# Tuning a nanobody against a FeoA-like domain

The target is a ferrous iron transporter FeoA-like domain-containing protein from Thermoprotei: MIPLSTAQEGSLVRVVNVMSGKGLMLRLAELGITPGSIVRVVKVFGSGPILLDVKGSRIAIGRGAAMKIFVEVIGGER

The starting binder is a nanobody: QVQLVESGGGLVQAGGSLRLSCAASGRTSSLDNMGWFRQAPGKEREIVGAILLGSGETYYADSVRGRVTISRDYAQNTVYLQMNSLKPEDTAVYYCAASRNHPFIIALRPSGFDYWGQGTQVTVSS

Folding the sequences together gives this model.
């Protein structure tokens, strides 16, 4: 289990837990990011946000949120 | 309610530079993101880039990465889009957009933004 902020570009991850307040948790749930969800890490920009693919939709997550989302790596694709 | 006003569009030669401005007024303290979209004739509105107002983190679409920079004038509630090395395919109406989404999340589709400016034309000649 690792923070999403440390996941490698191209990896496929399963969300294990979201360690945040209700506001961020609800916003993530609206975007399909909840425990058990499968998410692809599309692009990791150096000091910038992390680009995700969630069921075909692209979302950029800032590092502050990515630190609070814990995942397990279940695969990878380049 | 928030009003967004773009300025700085115009005609420029290929290889040139242009800086667009977006002034926000009204209840701006509730905004989490500001961004730039563009729409060429016959095409759908597409993201150019966006900034998370809380952290300053920026996102840029692949088609413009390395050629554009988004910056913010905190005192003036103004966001800028600096465009360099312009190409004829950058010709479009550029729209400023803002959202009350969440301080750490940038939606990348027009439906993720709550407020829109009127647009400013950028024309890049060859």
């Amino acid at each position: 289990m690792i923070p999403l902020s440390t996941a490698q570009e191209g990896s496929l991850v399963r969300v294990v837990n979201v360690m945040s307040g209700k506001g961020l948790m609800l916003r993530l749930a609206e975007l399909g990011i909840t425990p058990g969800s499968i998410v692809r890490v599309v692009k990791v920009f150096g000091s910038g946000p992390i680009l995700l693919d969630v069921k075909g939709s692209r979302i950029a997550i800032g590092r502050g949120a990515a630190m609070k989302i814990f995942v397990e790596v279940i695969g990878g694709e380049r | 309610q928030v009003q967004l006003v773009e300025s700085g569009g115009g005609l420029v030669q290929a290889g040139g530079s242009l800086r667009l401005s977006c002034a926000a007024s009204g209840r701006t303290s509730s905004l989490d993101n500001m961004g730039w979209f563009r729409q060429a004739p016959g095409k759908e509105r597409e993201i150019v880039g966006a900034i998370l107002l809380g952290s300053g983190e920026t996102y840029y679409a692949d088609s413009v990465r390395g050629r554009v920079t988004i910056s913010r004038d905190y005192a003036q509630n103004t966001v800028y889009l600096q465009m360099n090395s312009l190409k004829p395919e950058d010709t479009a109406v550029y729209y400023c957009a803002a959202s009350r989404n969440h301080p750490f999340i940038i939606a990348l589709r027009p439906s993720g933004f709550d407020y829109w400016g009127q647009g400013t034309q950028v024309t890049v000649s060859s």

The site on the target combines helical residues (G23, L24, R27, L28, L31, R63 to A65, K68), strand residues (F45, G48, P49, L51, S57 to I61) and loop residues S47 and G62. Numbering is sequential along each chain and follows no antibody scheme.

All structures and binding changes here are computed, not measured in the lab. Each round makes one substitution in the parent, the best binder so far.

## Round 1: L to V at position 52

Problem: L52, in the binder's CDR2, only grazes target G62. Could you tell me whether changing it to V improves predicted affinity?

Solution: No, predicted affinity drops sharply. The model finds no reliable pose, so there are no contacts to interpret. A shorter side chain may leave this spot underfilled.

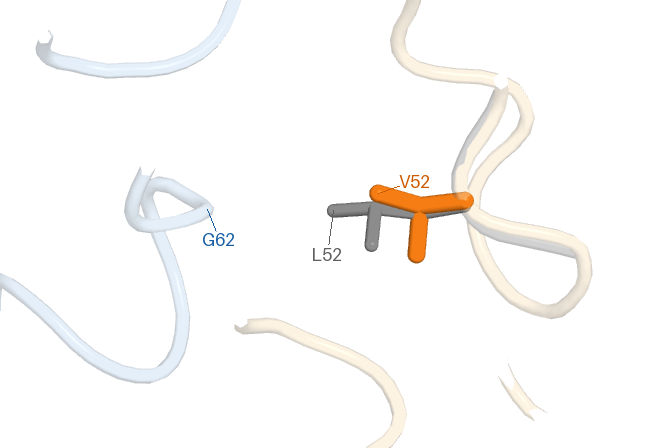
L to V at position 52 beside target G62, with the old side chain gray, the new one orange and target residues blue. Each close-up shows one of several predicted models, with close polar atoms joined by dashes; the text goes by what most predictions agree on, which may be fewer bonds.

## Round 2: L to G at position 108

Problem: Binder L108, in CDR3, rests against target R58 and I59. Is predicted binding lower or higher with G here?

Solution: Much lower, and the binder cannot be placed with confidence. Glycine removes the side chain and frees the backbone, either of which could unsettle the loop.

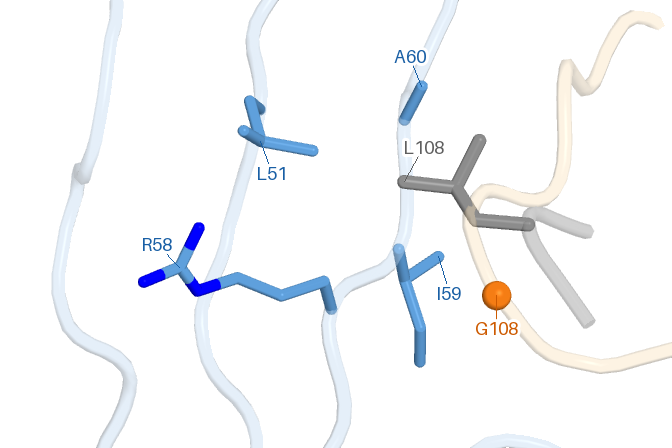
L to G at position 108, with target L51, R58, I59 and A60.

## Round 3: H to G at position 102

Problem: Binder H102, in CDR3, lies against target L24 and R27. Would the G variant be expected to bind less well than the parent?

Solution: Yes, weaker binding is predicted. G102 merely brushes target R27, although binder L108 picks up target A60. The histidine ring probably covers helix surface that glycine leaves bare.

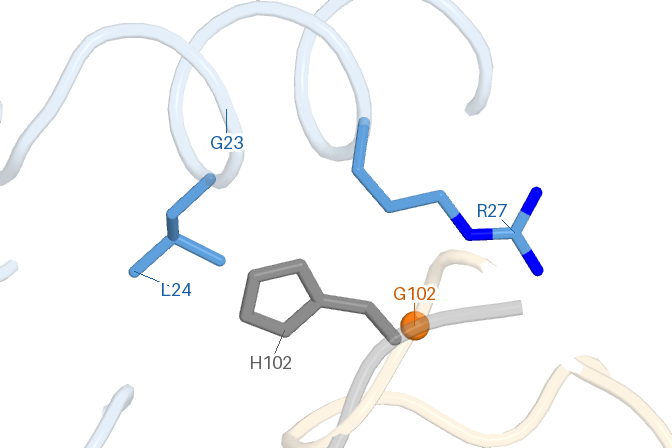
H to G at position 102, with target G23, L24 and R27.

## Round 4: I to L at position 105

Problem: Binder I105, in CDR3, nestles among target L24, L28, L31 and I61. Is L predicted to harm or help the complex?

Solution: Neither; it is roughly neutral, so the parent stays. L105 keeps all those contacts except L24. Binder N101 loses its backbone hydrogen bond to target R27, while binder E57 and L108 gain target P49 and A60, respectively. This hydrophobic patch seems to accept either isomer.

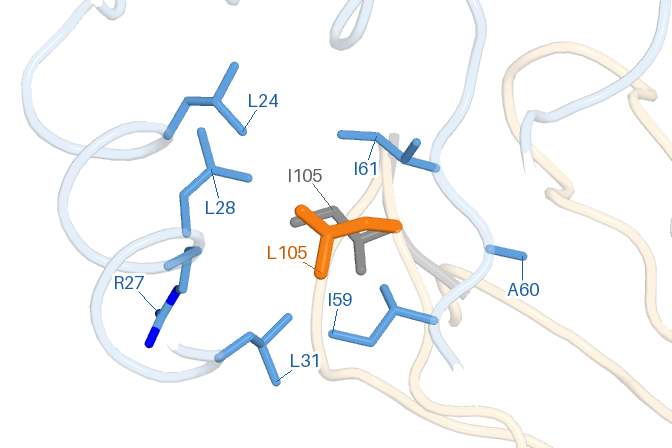
I to L at position 105, with target L24, L28, L31 and I61.

## Round 5: L to F at position 52

Problem: Binder L52 makes only its faint contact with target G62. How does F look for predicted binding?

Solution: Promising: predicted binding improves, and this variant becomes the parent. F52 sits against target P49, A60 and G62. Elsewhere, binder N101 trades its backbone hydrogen bond to target R27 for packing, binder L108 gains target A60, and binder I105 loses target L31. The ring likely reaches a surface that leucine and valine are too short to cover.

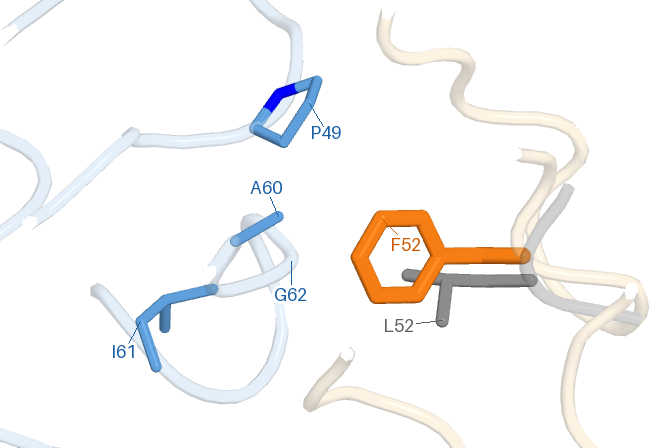
L to F at position 52, with target P49, A60, I61 and G62.

## Round 6: L to S at position 108

Problem: In the new parent, binder L108 touches target R58, I59 and A60 and forms a backbone-to-backbone hydrogen bond with R58. Is the S variant predicted to bind worse?

Solution: No, the two are comparable, and L stays. S108 gives up I59 and A60 but keeps both interactions with R58 and adds a hydrogen bond to its backbone. Binder Y59 gains target A60. The extra bond, which glycine's missing side chain could not supply, may offset the lost packing.

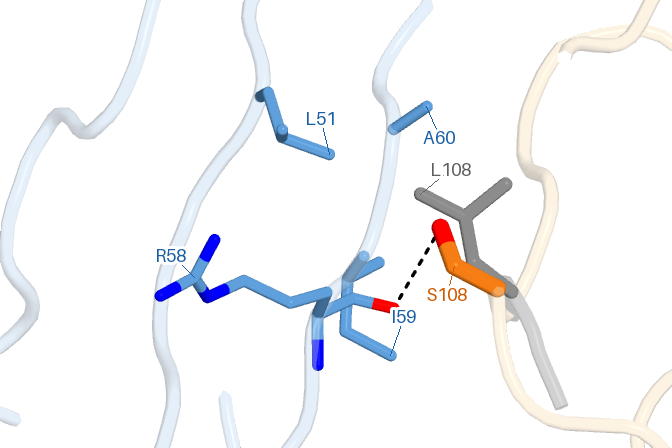
L to S at position 108, with target L51, R58, I59 and A60.

## Round 7: F to I at position 104

Problem: Binder F104, in CDR3, lies on target G64 and A65, its backbone hydrogen-bonded to that of target G62. Does changing it to I improve predicted affinity?

Solution: No, predicted affinity falls steeply. I104 keeps the backbone bond and A65, but touches target L24 in place of G64. That shift hardly explains so large a loss; perhaps branching next to the backbone fits poorly here.

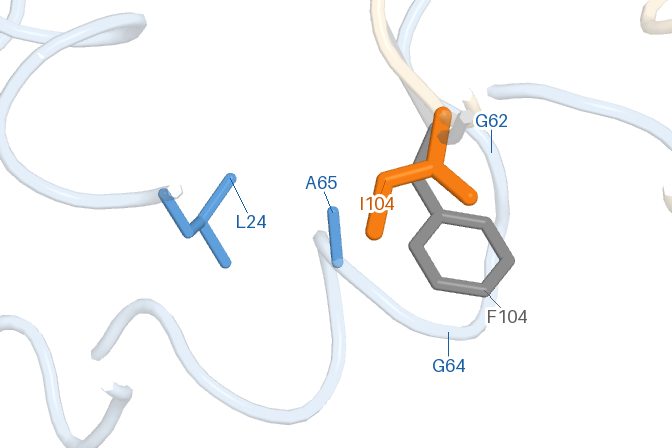
F to I at position 104, with target L24, G62, G64 and A65.

## Round 8: L to Y at position 108

Problem: Binder L108 lies along target R58 to A60, backbone-bonded to R58. Is predicted binding lower or higher with Y?

Solution: Far lower, with no trustworthy pose. Given that leucine and serine suit this position and glycine does not, it may need a side chain yet lack room for an aromatic ring.

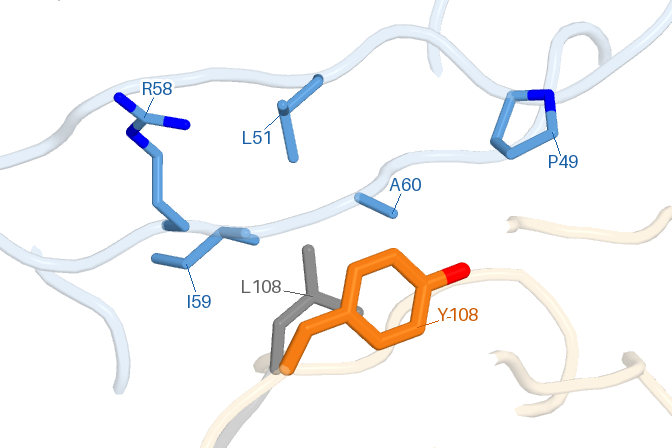
L to Y at position 108, with target P49, L51, R58, I59 and A60.

## Round 9: I to T at position 106

Problem: Binder I106, in CDR3, meets the target through a backbone-to-backbone hydrogen bond with A60. Would the T variant be expected to bind less well?

Solution: Yes, much weaker binding is predicted. The bond survives, while binder I105 exchanges target L24 for L31 and I59. These contacts do not clearly explain the drop; isoleucine may help shape the loop.

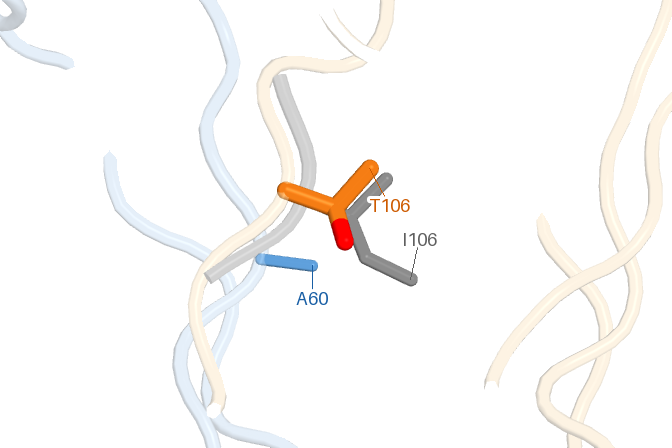
I to T at position 106, with target A60.

## Round 10: E to F at position 57

Problem: Binder E57, in CDR2, touches target G48, P49 and G62 and hydrogen-bonds to the backbone of target R63. Is F harmful or helpful to the modelled complex?

Solution: Harmful. F57 lies against target S47, G48 and P49, without the hydrogen bond, and binder F52 shifts from target G62 to I61. The ring's packing apparently cannot replace glutamate's polar anchor.

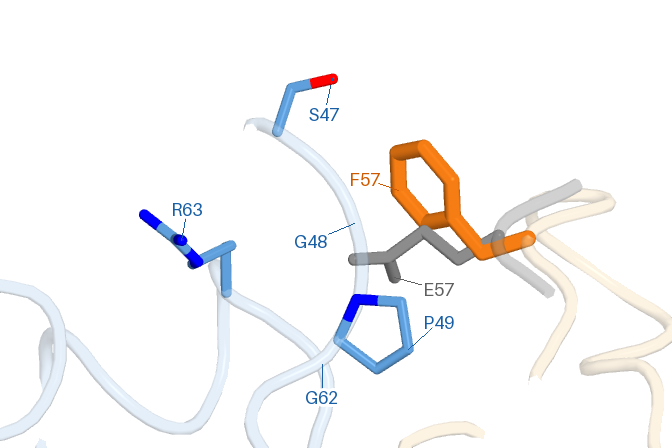
E to F at position 57, with target S47, G48, P49, G62 and R63.

## Round 11: N to S at position 101

Problem: Binder N101, in CDR3, leans on target R27. How does S look for predicted binding?

Solution: Unremarkable: predicted binding is about the same, and N stays. S101 only skims R27, suggesting that this packing contributes little.

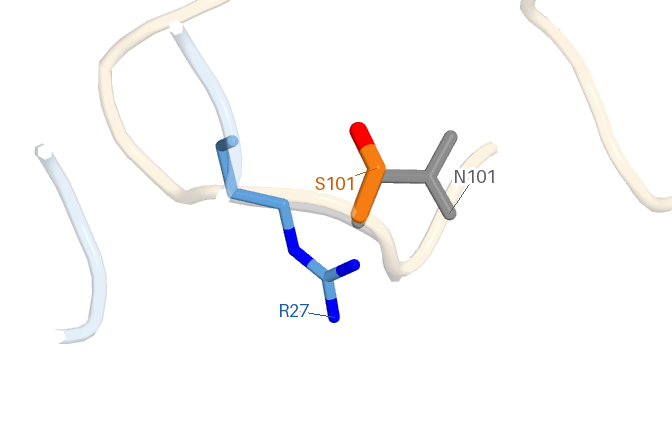
N to S at position 101, with target R27.

## Round 12: N to G at position 101

Problem: Binder N101 still rests on target R27. Is the G variant predicted to bind worse than the parent?

Solution: No, they are comparable, and the parent is unchanged. Like serine, G101 scarcely reaches R27, so the side chain here seems dispensable.

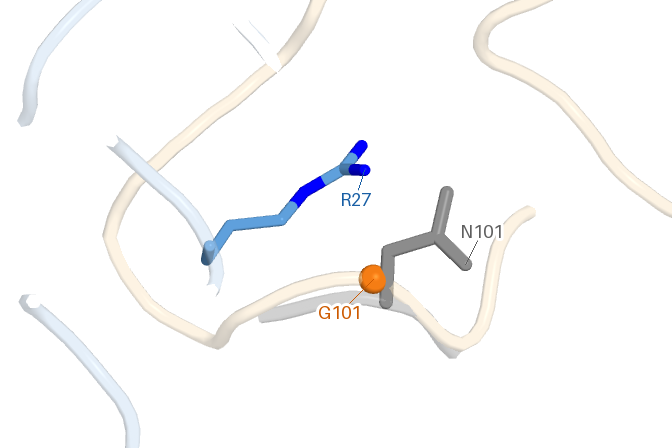
N to G at position 101, with target R27.

## Round 13: F to E at position 104

Problem: Binder F104 covers target G64 and A65 and is backbone-bonded to target G62. Could you tell me whether E improves predicted affinity?

Solution: Yes, predicted affinity improves, making this variant the parent. E104 keeps the G62 bond and the A65 contact, and adds a hydrogen bond to A65's backbone. A65 lies near the start of a helix, where free backbone NH groups welcome a negative charge. Glutamate probably caps that helix, as neither phenylalanine nor isoleucine can.

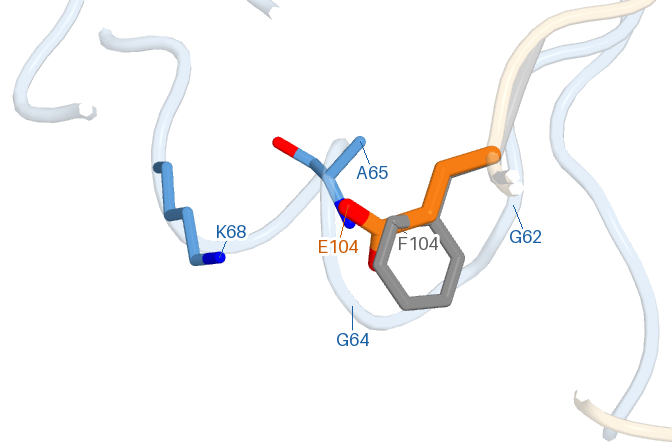
F to E at position 104, with target G62, G64, A65 and K68.

## Round 14: I to V at position 106

Problem: Binder I106 retains its backbone bond to target A60. Is predicted binding lower or higher with V?

Solution: Much lower. V106 makes the same bond, so the contacts offer no explanation. Valine is nonpolar, which suggests that polarity alone does not account for the threonine result.

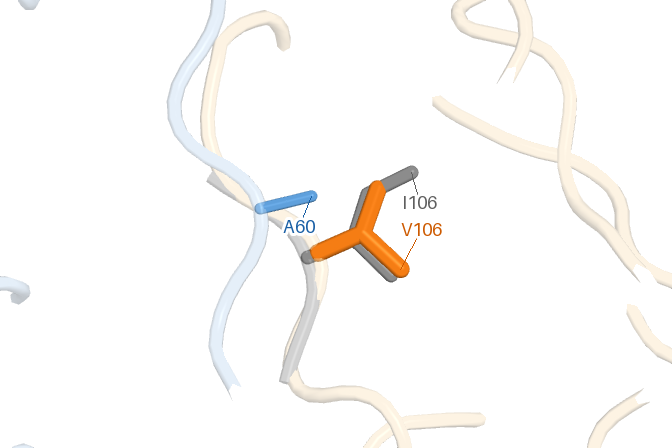
I to V at position 106, with target A60.

## Round 15: A to R at position 107

Problem: Binder A107, in CDR3, lightly touches target R27, L31 and R58. Would the R variant be expected to bind less well?

Solution: No, comparable binding is predicted, and A stays. R107 and binder I105 both gain packing on target L31, while binder L108 loses target I59. These changes may cancel out.

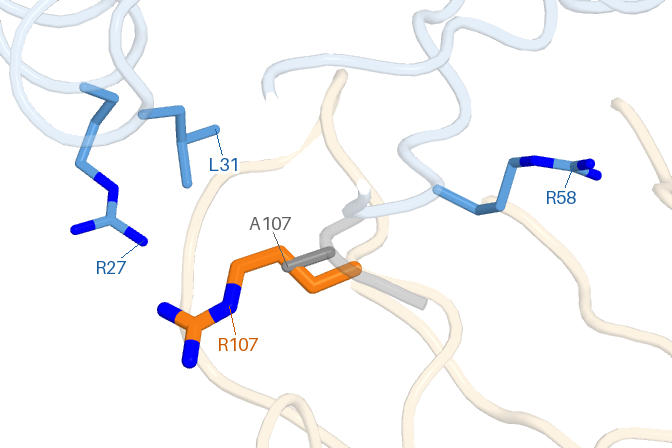
A to R at position 107, with target R27, L31 and R58.

## Round 16: Y to D at position 59

Problem: Binder Y59, in CDR2, sits against target F45 and L51. Is D predicted to be harmful or helpful?

Solution: Very harmful. D59 only grazes target F45, P49 and L51, and binder L108 loses target I59. A short, charged side chain is likely a poor partner for this hydrophobic surface.

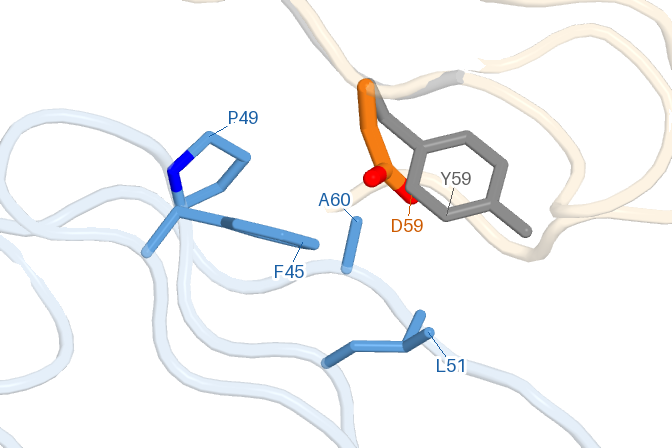
Y to D at position 59, with target F45, P49, L51 and A60.

## Round 17: I to L at position 106

Problem: Binder I106 pairs its backbone with that of target A60. How does L look for predicted binding?

Solution: Poor; predicted binding deteriorates, though less than with threonine or valine. The A60 bond persists, binder E104 gains target G64, and binder L108 loses target I59. The contacts leave the cause unclear, but the three variants together suggest that both isoleucine's size and its shape support the loop.

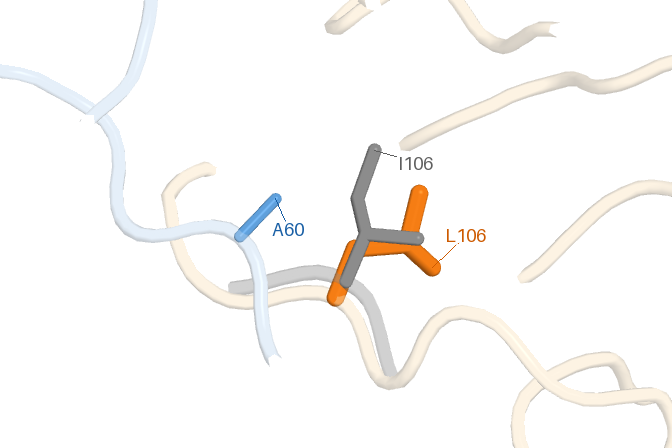
I to L at position 106, with target A60.

## The best design

The best design is the round 13 variant, carrying L to F at position 52 and F to E at position 104. It is predicted to bind far better than the starting nanobody, with a confidently modelled interface.

Its sequence is: QVQLVESGGGLVQAGGSLRLSCAASGRTSSLDNMGWFRQAPGKEREIVGAIFLGSGETYYADSVRGRVTISRDYAQNTVYLQMNSLKPEDTAVYYCAASRNHPEIIALRPSGFDYWGQGTQVTVSS

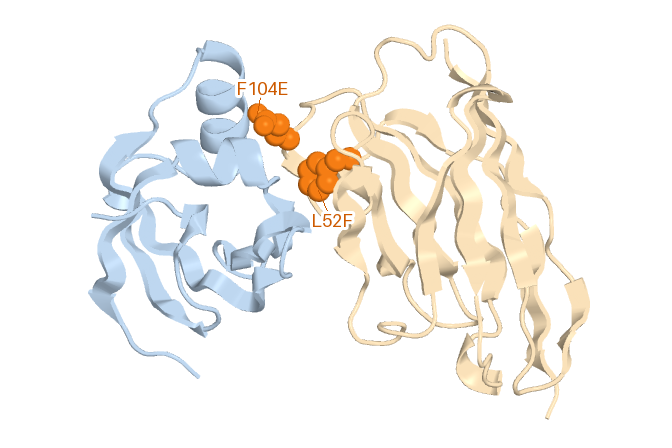
The whole final complex, with the target pale blue, the binder pale orange and the side chains that differ from the start as orange spheres.

## What this target wants

The predictions favor a CDR3 that pairs its backbone with the target's strand edge, joining binder positions 104, 106 and 108 to target G62, A60 and R58. Those bonds alone are not enough. Position 104 does best with glutamate, which bonds to the backbone of target A65, and poorly with isoleucine. Position 106 favors isoleucine over leucine and especially over valine or threonine. Position 108 accepts leucine or serine, but not glycine or tyrosine.

Against the target helix bearing L24 and R27, the predictions favor histidine over glycine at binder position 102, and isoleucine or leucine at 105. Positions 101 and 107 tolerate the substitutions tried.

In CDR2, they favor phenylalanine at 52 to cover target P49, A60 and G62, tyrosine at 59 against target F45 and L51, and glutamate at 57 to bond with the backbone of target R63. They argue against shortening 52, placing aspartate at 59, or trading the hydrogen bond at 57 for a phenylalanine ring.